# Fitting a nanobody to an acidic site on a DUF7344 protein

How does a binder grip a surface where charged and greasy side chains sit side by side? This site on a halobacterial DUF7344 domain-containing protein mixes glutamates and aspartates with prolines, alanines and a leucine. Covering the nonpolar groups is rewarding, but covering a carboxylate strips away its water, a cost that hydrogen bonds or an opposite charge must repay.

The target sequence, possibly one domain of the protein: MKELQKISLSLNDSFEALSNSRRRRVILLISRSKEPIPASDLAREIAANENQIDPNQVTGKQRSRVYIALIQSHLGLLDGLGVVEFDERAKLVAETDNTQPLANYIELLRRNCNVERGGT

The starting nanobody: QVQLQESGGGLVQAGGSLRLSCAASGSTFGIDSWGWYRQAPGKQREFVAISGYTLTHYAGSVKGRFTISRDNAKNTVYLQMNSLEPEDTAVYYCNVLREDRQYWGQGTQVTVSA

Predicted starting complex, target first:
């Protein structure tokens, strides 16, 4: 396996993956999981985080808004960059070799950045 | 609405092989993914393998030794377990994801003796 190094993202691809709060949250959630995660579960966790509530308090409306964004945009983008694997028909998301390194960068950046949300 | 029946469990010596089967019946149209989970005595149920439409994923502890496969015509998923070790001893459960709902089988016992 020495002859094939871990897939390295270009700097531009890395910034593209990390430039959206929902995409960053997907990367973190997938990096912490031992198994593929359904897109609906990702949507619930992200909605909980955005609204600062427990996942069991997330309303159907809150979850659906995030779910639509994940299905129509973010998961396909992350899959195309090799950051996660997205099975569009099964609606399952799994890690790749790039997931954990990017999750580590997100954690480092969070510790050094002032604002995760705009001025609230 | 989906009923799952596992089979193929049993007693095997370390280093041996077993093949588990899980047949689905009932409302099987639109199954999104098939999975295998296991639960050892006194432990929480843990993920083993999953097969979606294009995705196949394994737990790290079984990667390279276990293979999930399926026969869509028979609505059946399989788990080929090679190089079995005593720590693989558990009840193995079939899981199906359909329309955001999970369905579980009753489990089949796998016992690996040293």
């Amino acid at each position: 396996m020495k002859e094939l190094q871990k897939i390295s993202l270009s700097l531009n691809d890395s910034f593209e993956a990390l430039s959206n709060s929902r995409r960053r949250r997907v990367i973190l959630l997938i990096s912490r999981s031992k198994e593929p995660i359904p897109a609906s579960d990702l949507a619930r966790e992200i909605a909980a985080n955005e609204n600062q509530i427990d996942p069991n308090q997330v309303t159907g409306k809150q979850r659906s808004r995030v779910y639509i964004a994940l299905i129509q945009s973010h998961l396909g983008l992350l899959d195309g960059l090799g950051v996660v694997e997205f099975d569009e028909r099964a609606k399952l998301v799994a890690e790749t070799d790039n997931t954990q390194p990017l999750a580590n960068y997100i954690e480092l950046l969070r510790r050094n950045c002032n604002v995760e949300r705009g001025g609230t | 609405q989906v009923q799952l029946q596992e089979s193929g469990g049993g007693l095997v010596q370390a280093g041996g092989s077993l093949r588990l089967s899980c047949a689905a019946s009932g409302s099987t149209f639109g199954i999104d993914s098939w999975g295998w989970y296991r639960q050892a005595p006194g432990k929480q149920r843990e993920f083993v393998a999953i097969s979606g439409y294009t995705l196949t994923h394994y737990a790290g502890s079984v990667k390279g030794r276990f293979t999930i496969s399926r026969d869509n015509a028979k609505n059946t998923v399989y788990l080929q377990m090679n190089s079995l070790e005593p720590e693989d001893t558990a009840v193995y459960y079939c899981n199906v994801l359909r329309e955001d709902r999970q369905y579980w089988g009753q489990g089949t016992q796998v016992t690996v003796s040293a």

Numbering runs sequentially along each chain and follows no antibody scheme. Every structure and outcome here is a computed prediction, with no laboratory measurement behind it.

At the start, the nanobody's CDR2 loop lies against the target's strands, with the backbone of binder residues Tyr53, Thr54 and Leu55 hydrogen bonding to target Asp87. In the binder's framework, Tyr37 hydrogen bonds to target Glu35, while Phe47 rests on Glu35 and Pro36. Each step mutates the best design so far, called the parent, and is compared with it.

## Step 1: L55N

What happens when a CDR2 leucine becomes a polar residue of similar size?

Result: L55N is predicted to bind worse. The parent's Leu55 lies against target Pro36, Glu85, Asp87 and Ala94, whereas the variant has no reliable placement. An amide is probably a poor cover for the proline and alanine.

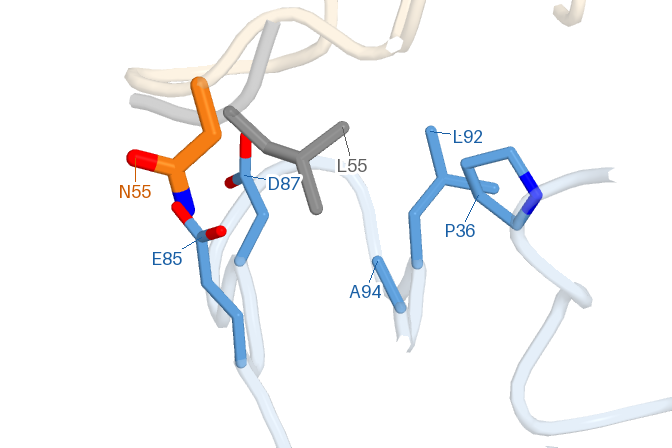
L55N overlaid on the parent's pose near target Pro36, Glu85, Asp87 and Ala94, with the old side chain gray, the new one orange and target residues blue. Only one of the repeated predictions is pictured each time, with dashes for its possible hydrogen bonds; the discussion ignores those that don't recur across predictions.

## Step 2: T54D

How does an acid fare one position earlier?

Result: T54D is a poorer predicted binder. Binder Thr54 makes a backbone hydrogen bond to target Asp87, and with aspartate the docking becomes uncertain. Repulsion between neighboring carboxylates is a likely cause.

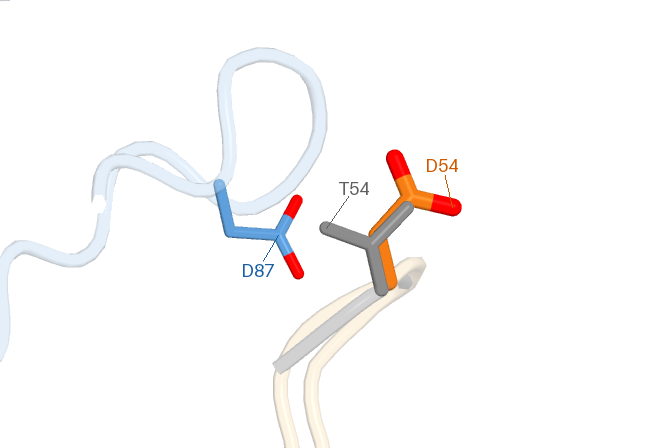
T54D beside target Asp87.

## Step 3: G52H

What does a ring do in place of CDR2's glycine?

Result: G52H is computed to be unfavorable. Binder Gly52 only grazes target Asp87 and Ala90, and histidine leaves the complex poorly defined. The ring may crowd the target, or the loop may need a backbone shape that glycine adopts easily.

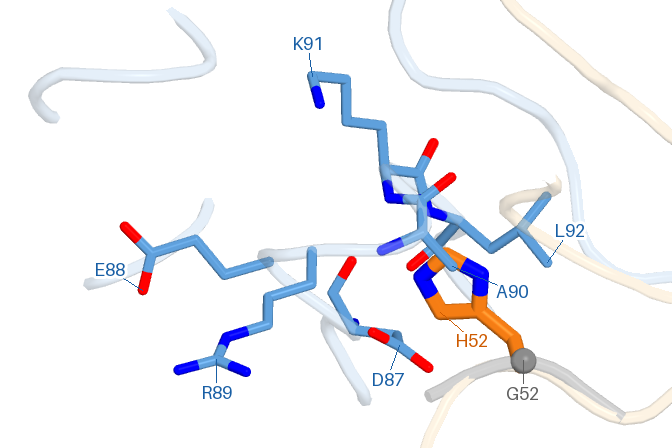
G52H laid onto the parent's pose near target Asp87, Ala90 and Leu92.

## Step 4: L55Y

How does an aromatic residue compare with Leu55?

Result: The tyrosine variant is predicted to bind worse. No dependable arrangement replaces leucine's packing between target Pro36 and the strand residues. Tyrosine offers ample nonpolar surface, but its broad, rigid ring may not fit.

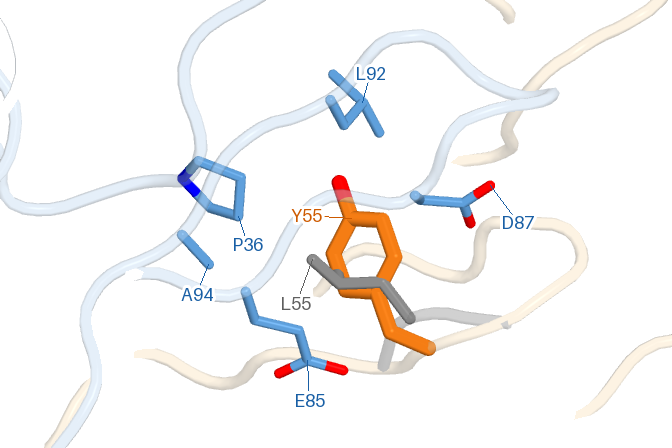
L55Y on the parent's pose, with target Pro36, Glu85, Asp87 and Ala94.

## Step 5: S33G + L55H

What comes of pairing a CDR1 glycine with histidine at 55?

Result: The pair is computed to be unfavorable. In the parent, Ser33 just brushes target Leu92 and Leu55 is well packed, but the variant's position is unresolved. Glycine could loosen CDR1 and histidine could fit badly, and their effects cannot be separated.

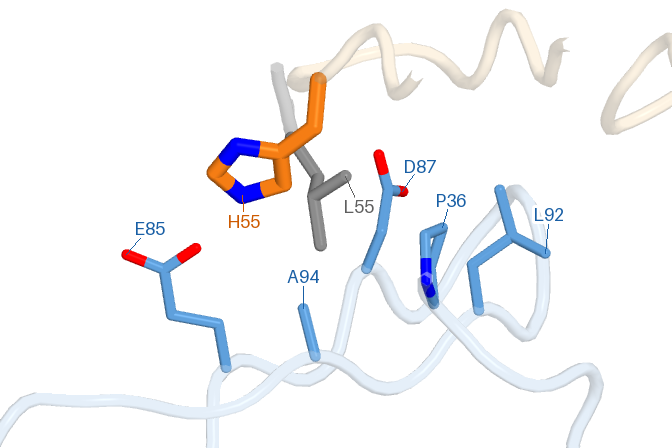
L55H among target Pro36, Glu85, Asp87, Leu92 and Ala94.

## Step 6: Y53T + L55P

How does CDR2 respond to threonine and proline together?

Result: This double mutant is a poorer predicted binder, with no convincing docked structure. Threonine removes the binder ring that rests on target Arg89, and proline has no backbone NH to offer target Asp87. Either loss could matter.

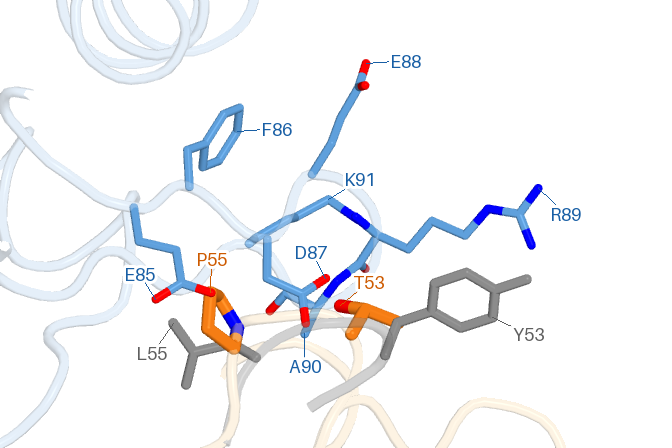
Y53T + L55P superimposed on the parent's pose, along target Glu85 through Lys91.

## Step 7: L55K

What about a positive charge at 55?

Result: L55K is predicted to bind worse. Although target Glu85 and Asp87 border the parent's leucine, lysine yields no trustworthy model of the complex. The position may be too enclosed for a charge, given the nonpolar Pro36 and Ala94 beside it.

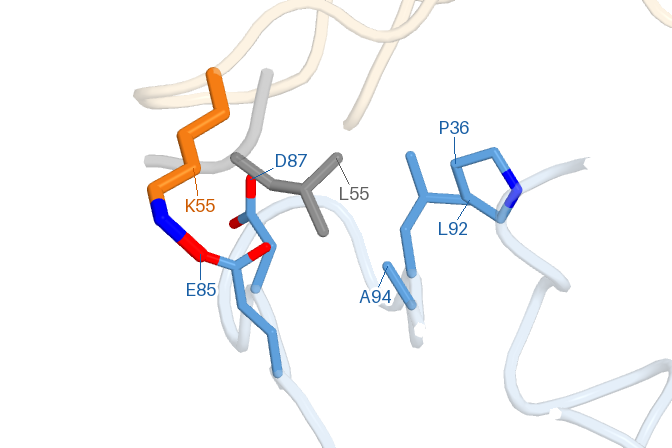
L55K with target Pro36, Glu85, Asp87 and Ala94.

## Step 8: L55I

Does it matter where the side chain branches?

Result: Isoleucine is computed to be unfavorable. It matches leucine in size and greasiness, yet the packing on target Pro36 and Ala94 gives way to an uncertain interface. Shape evidently counts, perhaps because a branch beside the backbone disturbs the loop's bonding to target Asp87.

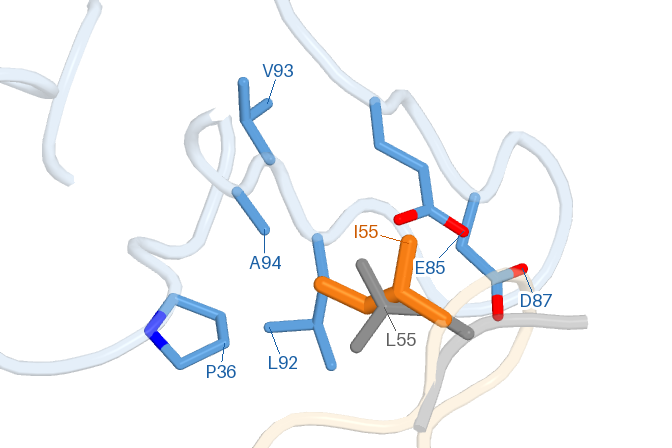
L55I overlaid on the parent's pose near target Pro36, Glu85, Asp87 and Ala94.

## Step 9: Y53E + H57Y

What follows from putting glutamate at 53 and tyrosine at 57 in CDR2?

Result: The combination is predicted to bind worse and cannot be placed with confidence. The parent's Tyr53 leans on target Arg89, and its His57 on Pro36 and Ala94. Glutamate could pair with the arginine but also brings an acid near Asp87, while tyrosine adds bulk. Neither mutation is tested alone.

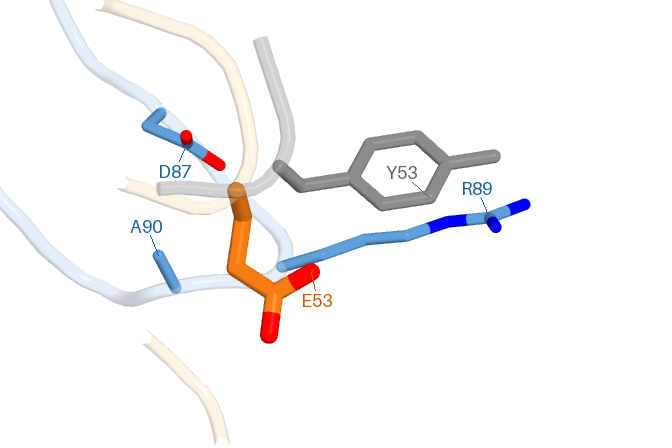
Y53E on the parent's pose beside target Asp87, Arg89 and Ala90.

## Step 10: T54S + L55Y

How does tyrosine at 55 fare with a smaller neighbor?

Result: This variant is a poorer predicted binder. Both positions bond to target Asp87 in the parent, and the new loop finds no clear seat. L55Y is unfavorable by itself, so we learn only that serine does not rescue it.

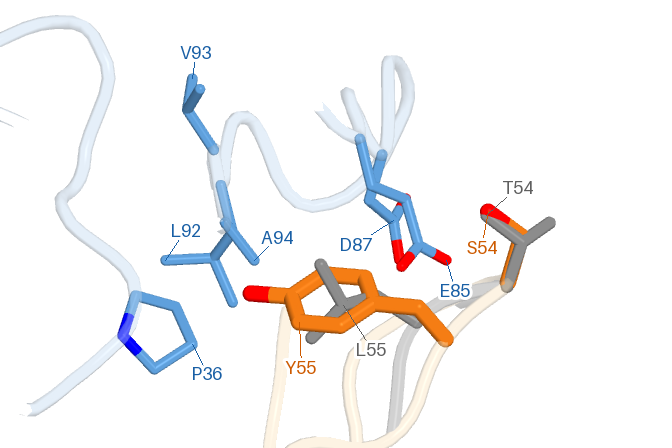
T54S + L55Y laid onto the parent's pose near target Pro36, Glu85, Asp87 and Ala94.

## Step 11: D32Y

What does exchanging a CDR1 acid for an aromatic ring do?

Result: D32Y is predicted to bind about as well as the parent. Aspartate and tyrosine both rest on target Ala90, so the larger side chain finds no new partner. The starting design remains the parent.

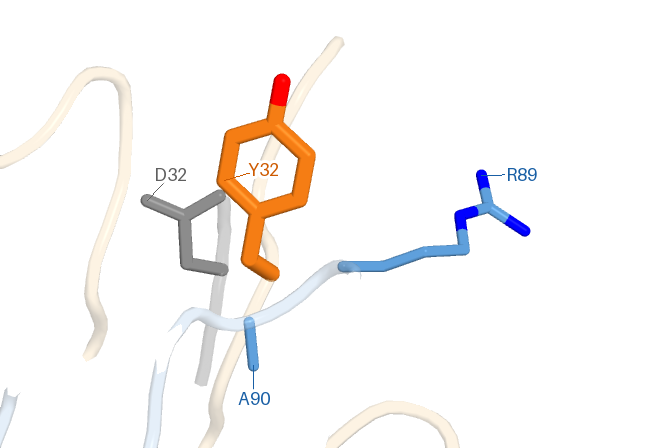
D32Y near target Arg89 and Ala90.

## Step 12: D32L

And leucine at the same position?

Result: D32L is predicted to bind better and becomes the parent. Binder Leu32 keeps the contact with target Ala90 and also reaches Lys91. Its nonpolar branches plausibly suit the alanine's methyl group and the lysine's hydrocarbon stem. Since tyrosine makes no difference, removing the charge is probably not enough.

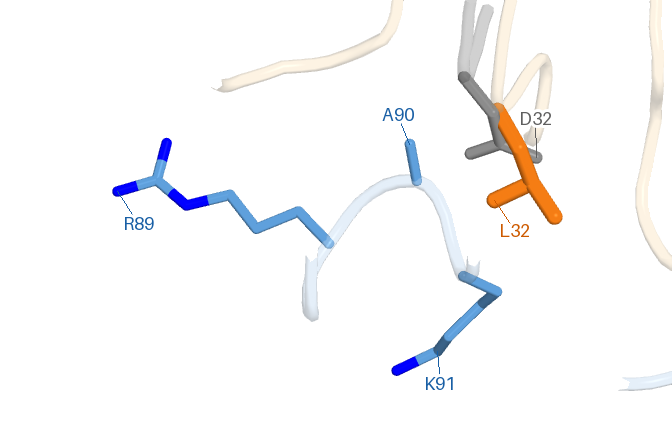
D32L alongside target Arg89, Ala90 and Lys91.

## Step 13: G52L

What does leucine do in place of Gly52?

Result: G52L is a far poorer predicted binder. The glycine sits just within reach of target Asp87, Ala90 and Leu92, and replacing it leaves no credible binding geometry. With histidine also unfavorable, this apparent gap seems to have no room for a large side chain.

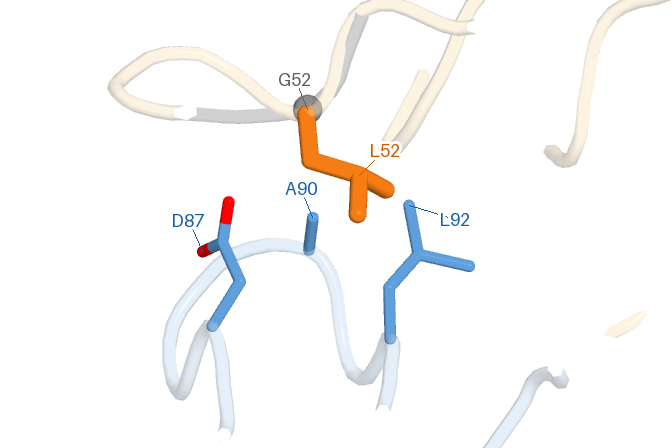
G52L superimposed on the parent's pose by target Asp87, Ala90 and Leu92.

## Step 14: Q102K

How does a positive charge fare in CDR3?

Result: Q102K is computed to be favorable and is carried forward. Binder Gln102 hardly meets target Asp41, but lysine forms a salt bridge with this helix residue. The charge pairing likely outweighs the accompanying loss of contact between binder Leu32 and target Lys91.

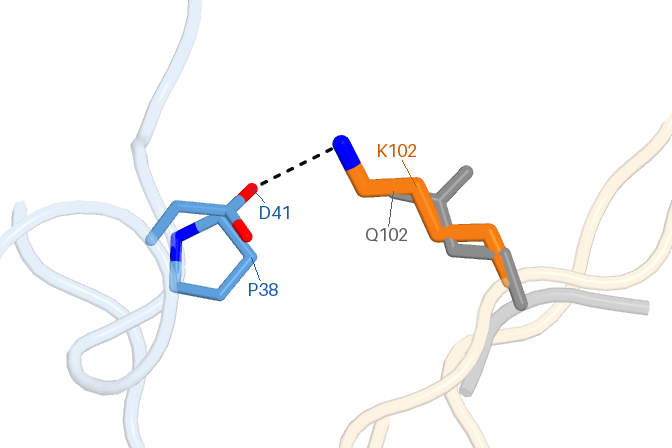
Q102K with target Pro38 and Asp41.

## Step 15: H57V

What happens when CDR2's histidine shrinks to valine?

Result: H57V is a better predicted binder and joins the parent. Valine sits on target Pro36, as histidine does. Elsewhere, binder Leu55 gains contact with target Leu92, and binder Leu32 regains Lys91. A compact nonpolar group may suit the proline ring and let the neighboring residues settle closer.

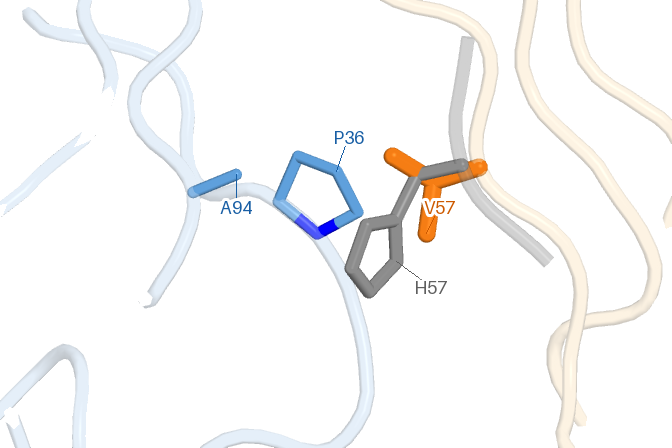
H57V next to target Pro36 and Ala94.

## Step 16: K102L

How does leucine compare with the CDR3 lysine?

Result: K102L is predicted to bind far worse. The salt bridge to target Asp41 disappears, Leu102 finds no lasting partner, and binder Ile50 loses its packing on target Leu92. Together with the glutamine comparison, this suggests that the positive charge is what counts here.

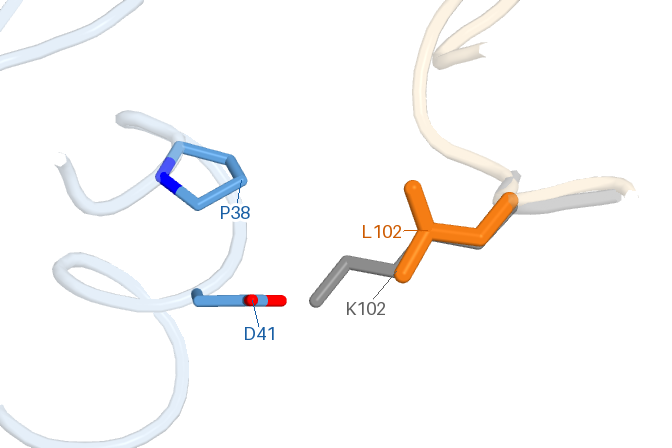
K102L near target Pro38 and Asp41.

## Step 17: L32Y + L55M

What comes of combining tyrosine in CDR1 with methionine in CDR2?

Result: The pair is predicted to bind better and becomes the parent. Binder Tyr32 keeps target Ala90 and trades Lys91 for Arg89. Binder Met55 retains the backbone bond to Asp87 and the packing on Glu85, Asp87, Leu92 and Ala94, and adds Pro36, which leucine no longer reaches in this step's parent. The gain comes despite a lost salt bridge between binder Asp100 and target Arg63.

Methionine's flexible, unbranched chain may fit where isoleucine and tyrosine do not. Tyrosine at 32 was neutral against aspartate, which hints that methionine contributes, but no variant isolates it.

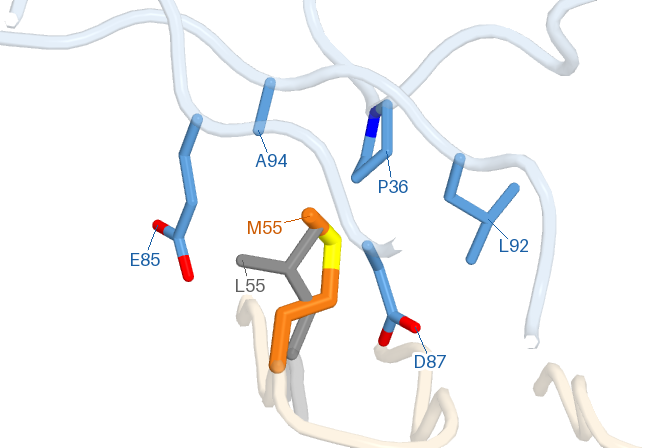
L55M among target Pro36, Glu85, Asp87, Leu92 and Ala94.

## Step 18: Y53N

What does a small amide do in place of Tyr53?

Result: Y53N leaves predicted binding essentially unchanged, so the parent stays. Asparagine preserves both the backbone bond to target Asp87 and the contact with Arg89, suggesting that the ring is dispensable. Binder Asp100 also packs against and hydrogen bonds to target Tyr67, without a net benefit.

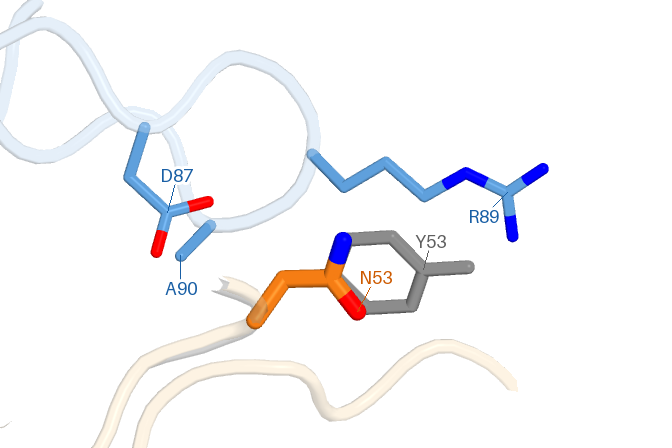
Y53N beside target Asp87, Arg89 and Ala90.

## The best design

The design from step 17 is the overall best, carrying D32Y + L55M + H57V + Q102K relative to the start. It is predicted to bind far better than the starting nanobody, with a confidently modelled interface.

Its sequence: QVQLQESGGGLVQAGGSLRLSCAASGSTFGIYSWGWYRQAPGKQREFVAISGYTMTVYAGSVKGRFTISRDNAKNTVYLQMNSLEPEDTAVYYCNVLREDRKYWGQGTQVTVSA

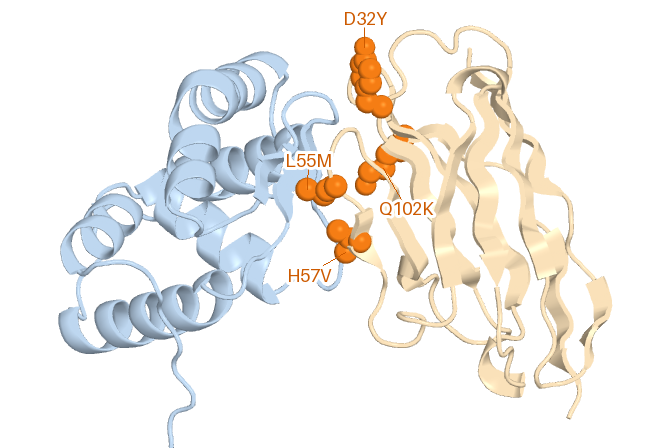
The final complex, with the target pale blue, the binder pale orange and the side chains that differ from the start as orange spheres.

## What this target wants

The predictions favor a CDR2 whose backbone at 53 to 55 hydrogen bonds to target Asp87, with glycine kept at 52 and threonine at 54. Position 53 accepts tyrosine or asparagine. Position 55 does best with leucine or, alongside Tyr32, methionine, covering the patch around target Pro36, Leu92 and Ala94. Position 57 favors a compact valine against Pro36.

In CDR3, the models prefer lysine at 102 to pair with target Asp41, while binder Leu97 and Asp100 rest on target Pro38 and Ser40. In CDR1, leucine at 32, or tyrosine in the company of Met55, covers target Ala90. Binder Tyr37, Phe47 and Ile50 support the interface at target Glu35, Pro36 and Leu92, although no step varies them.

The computed outcomes argue against bulk at 52, an acid at 54, a nonpolar replacement for Lys102, and polar, charged, aromatic or beta-branched side chains at 55.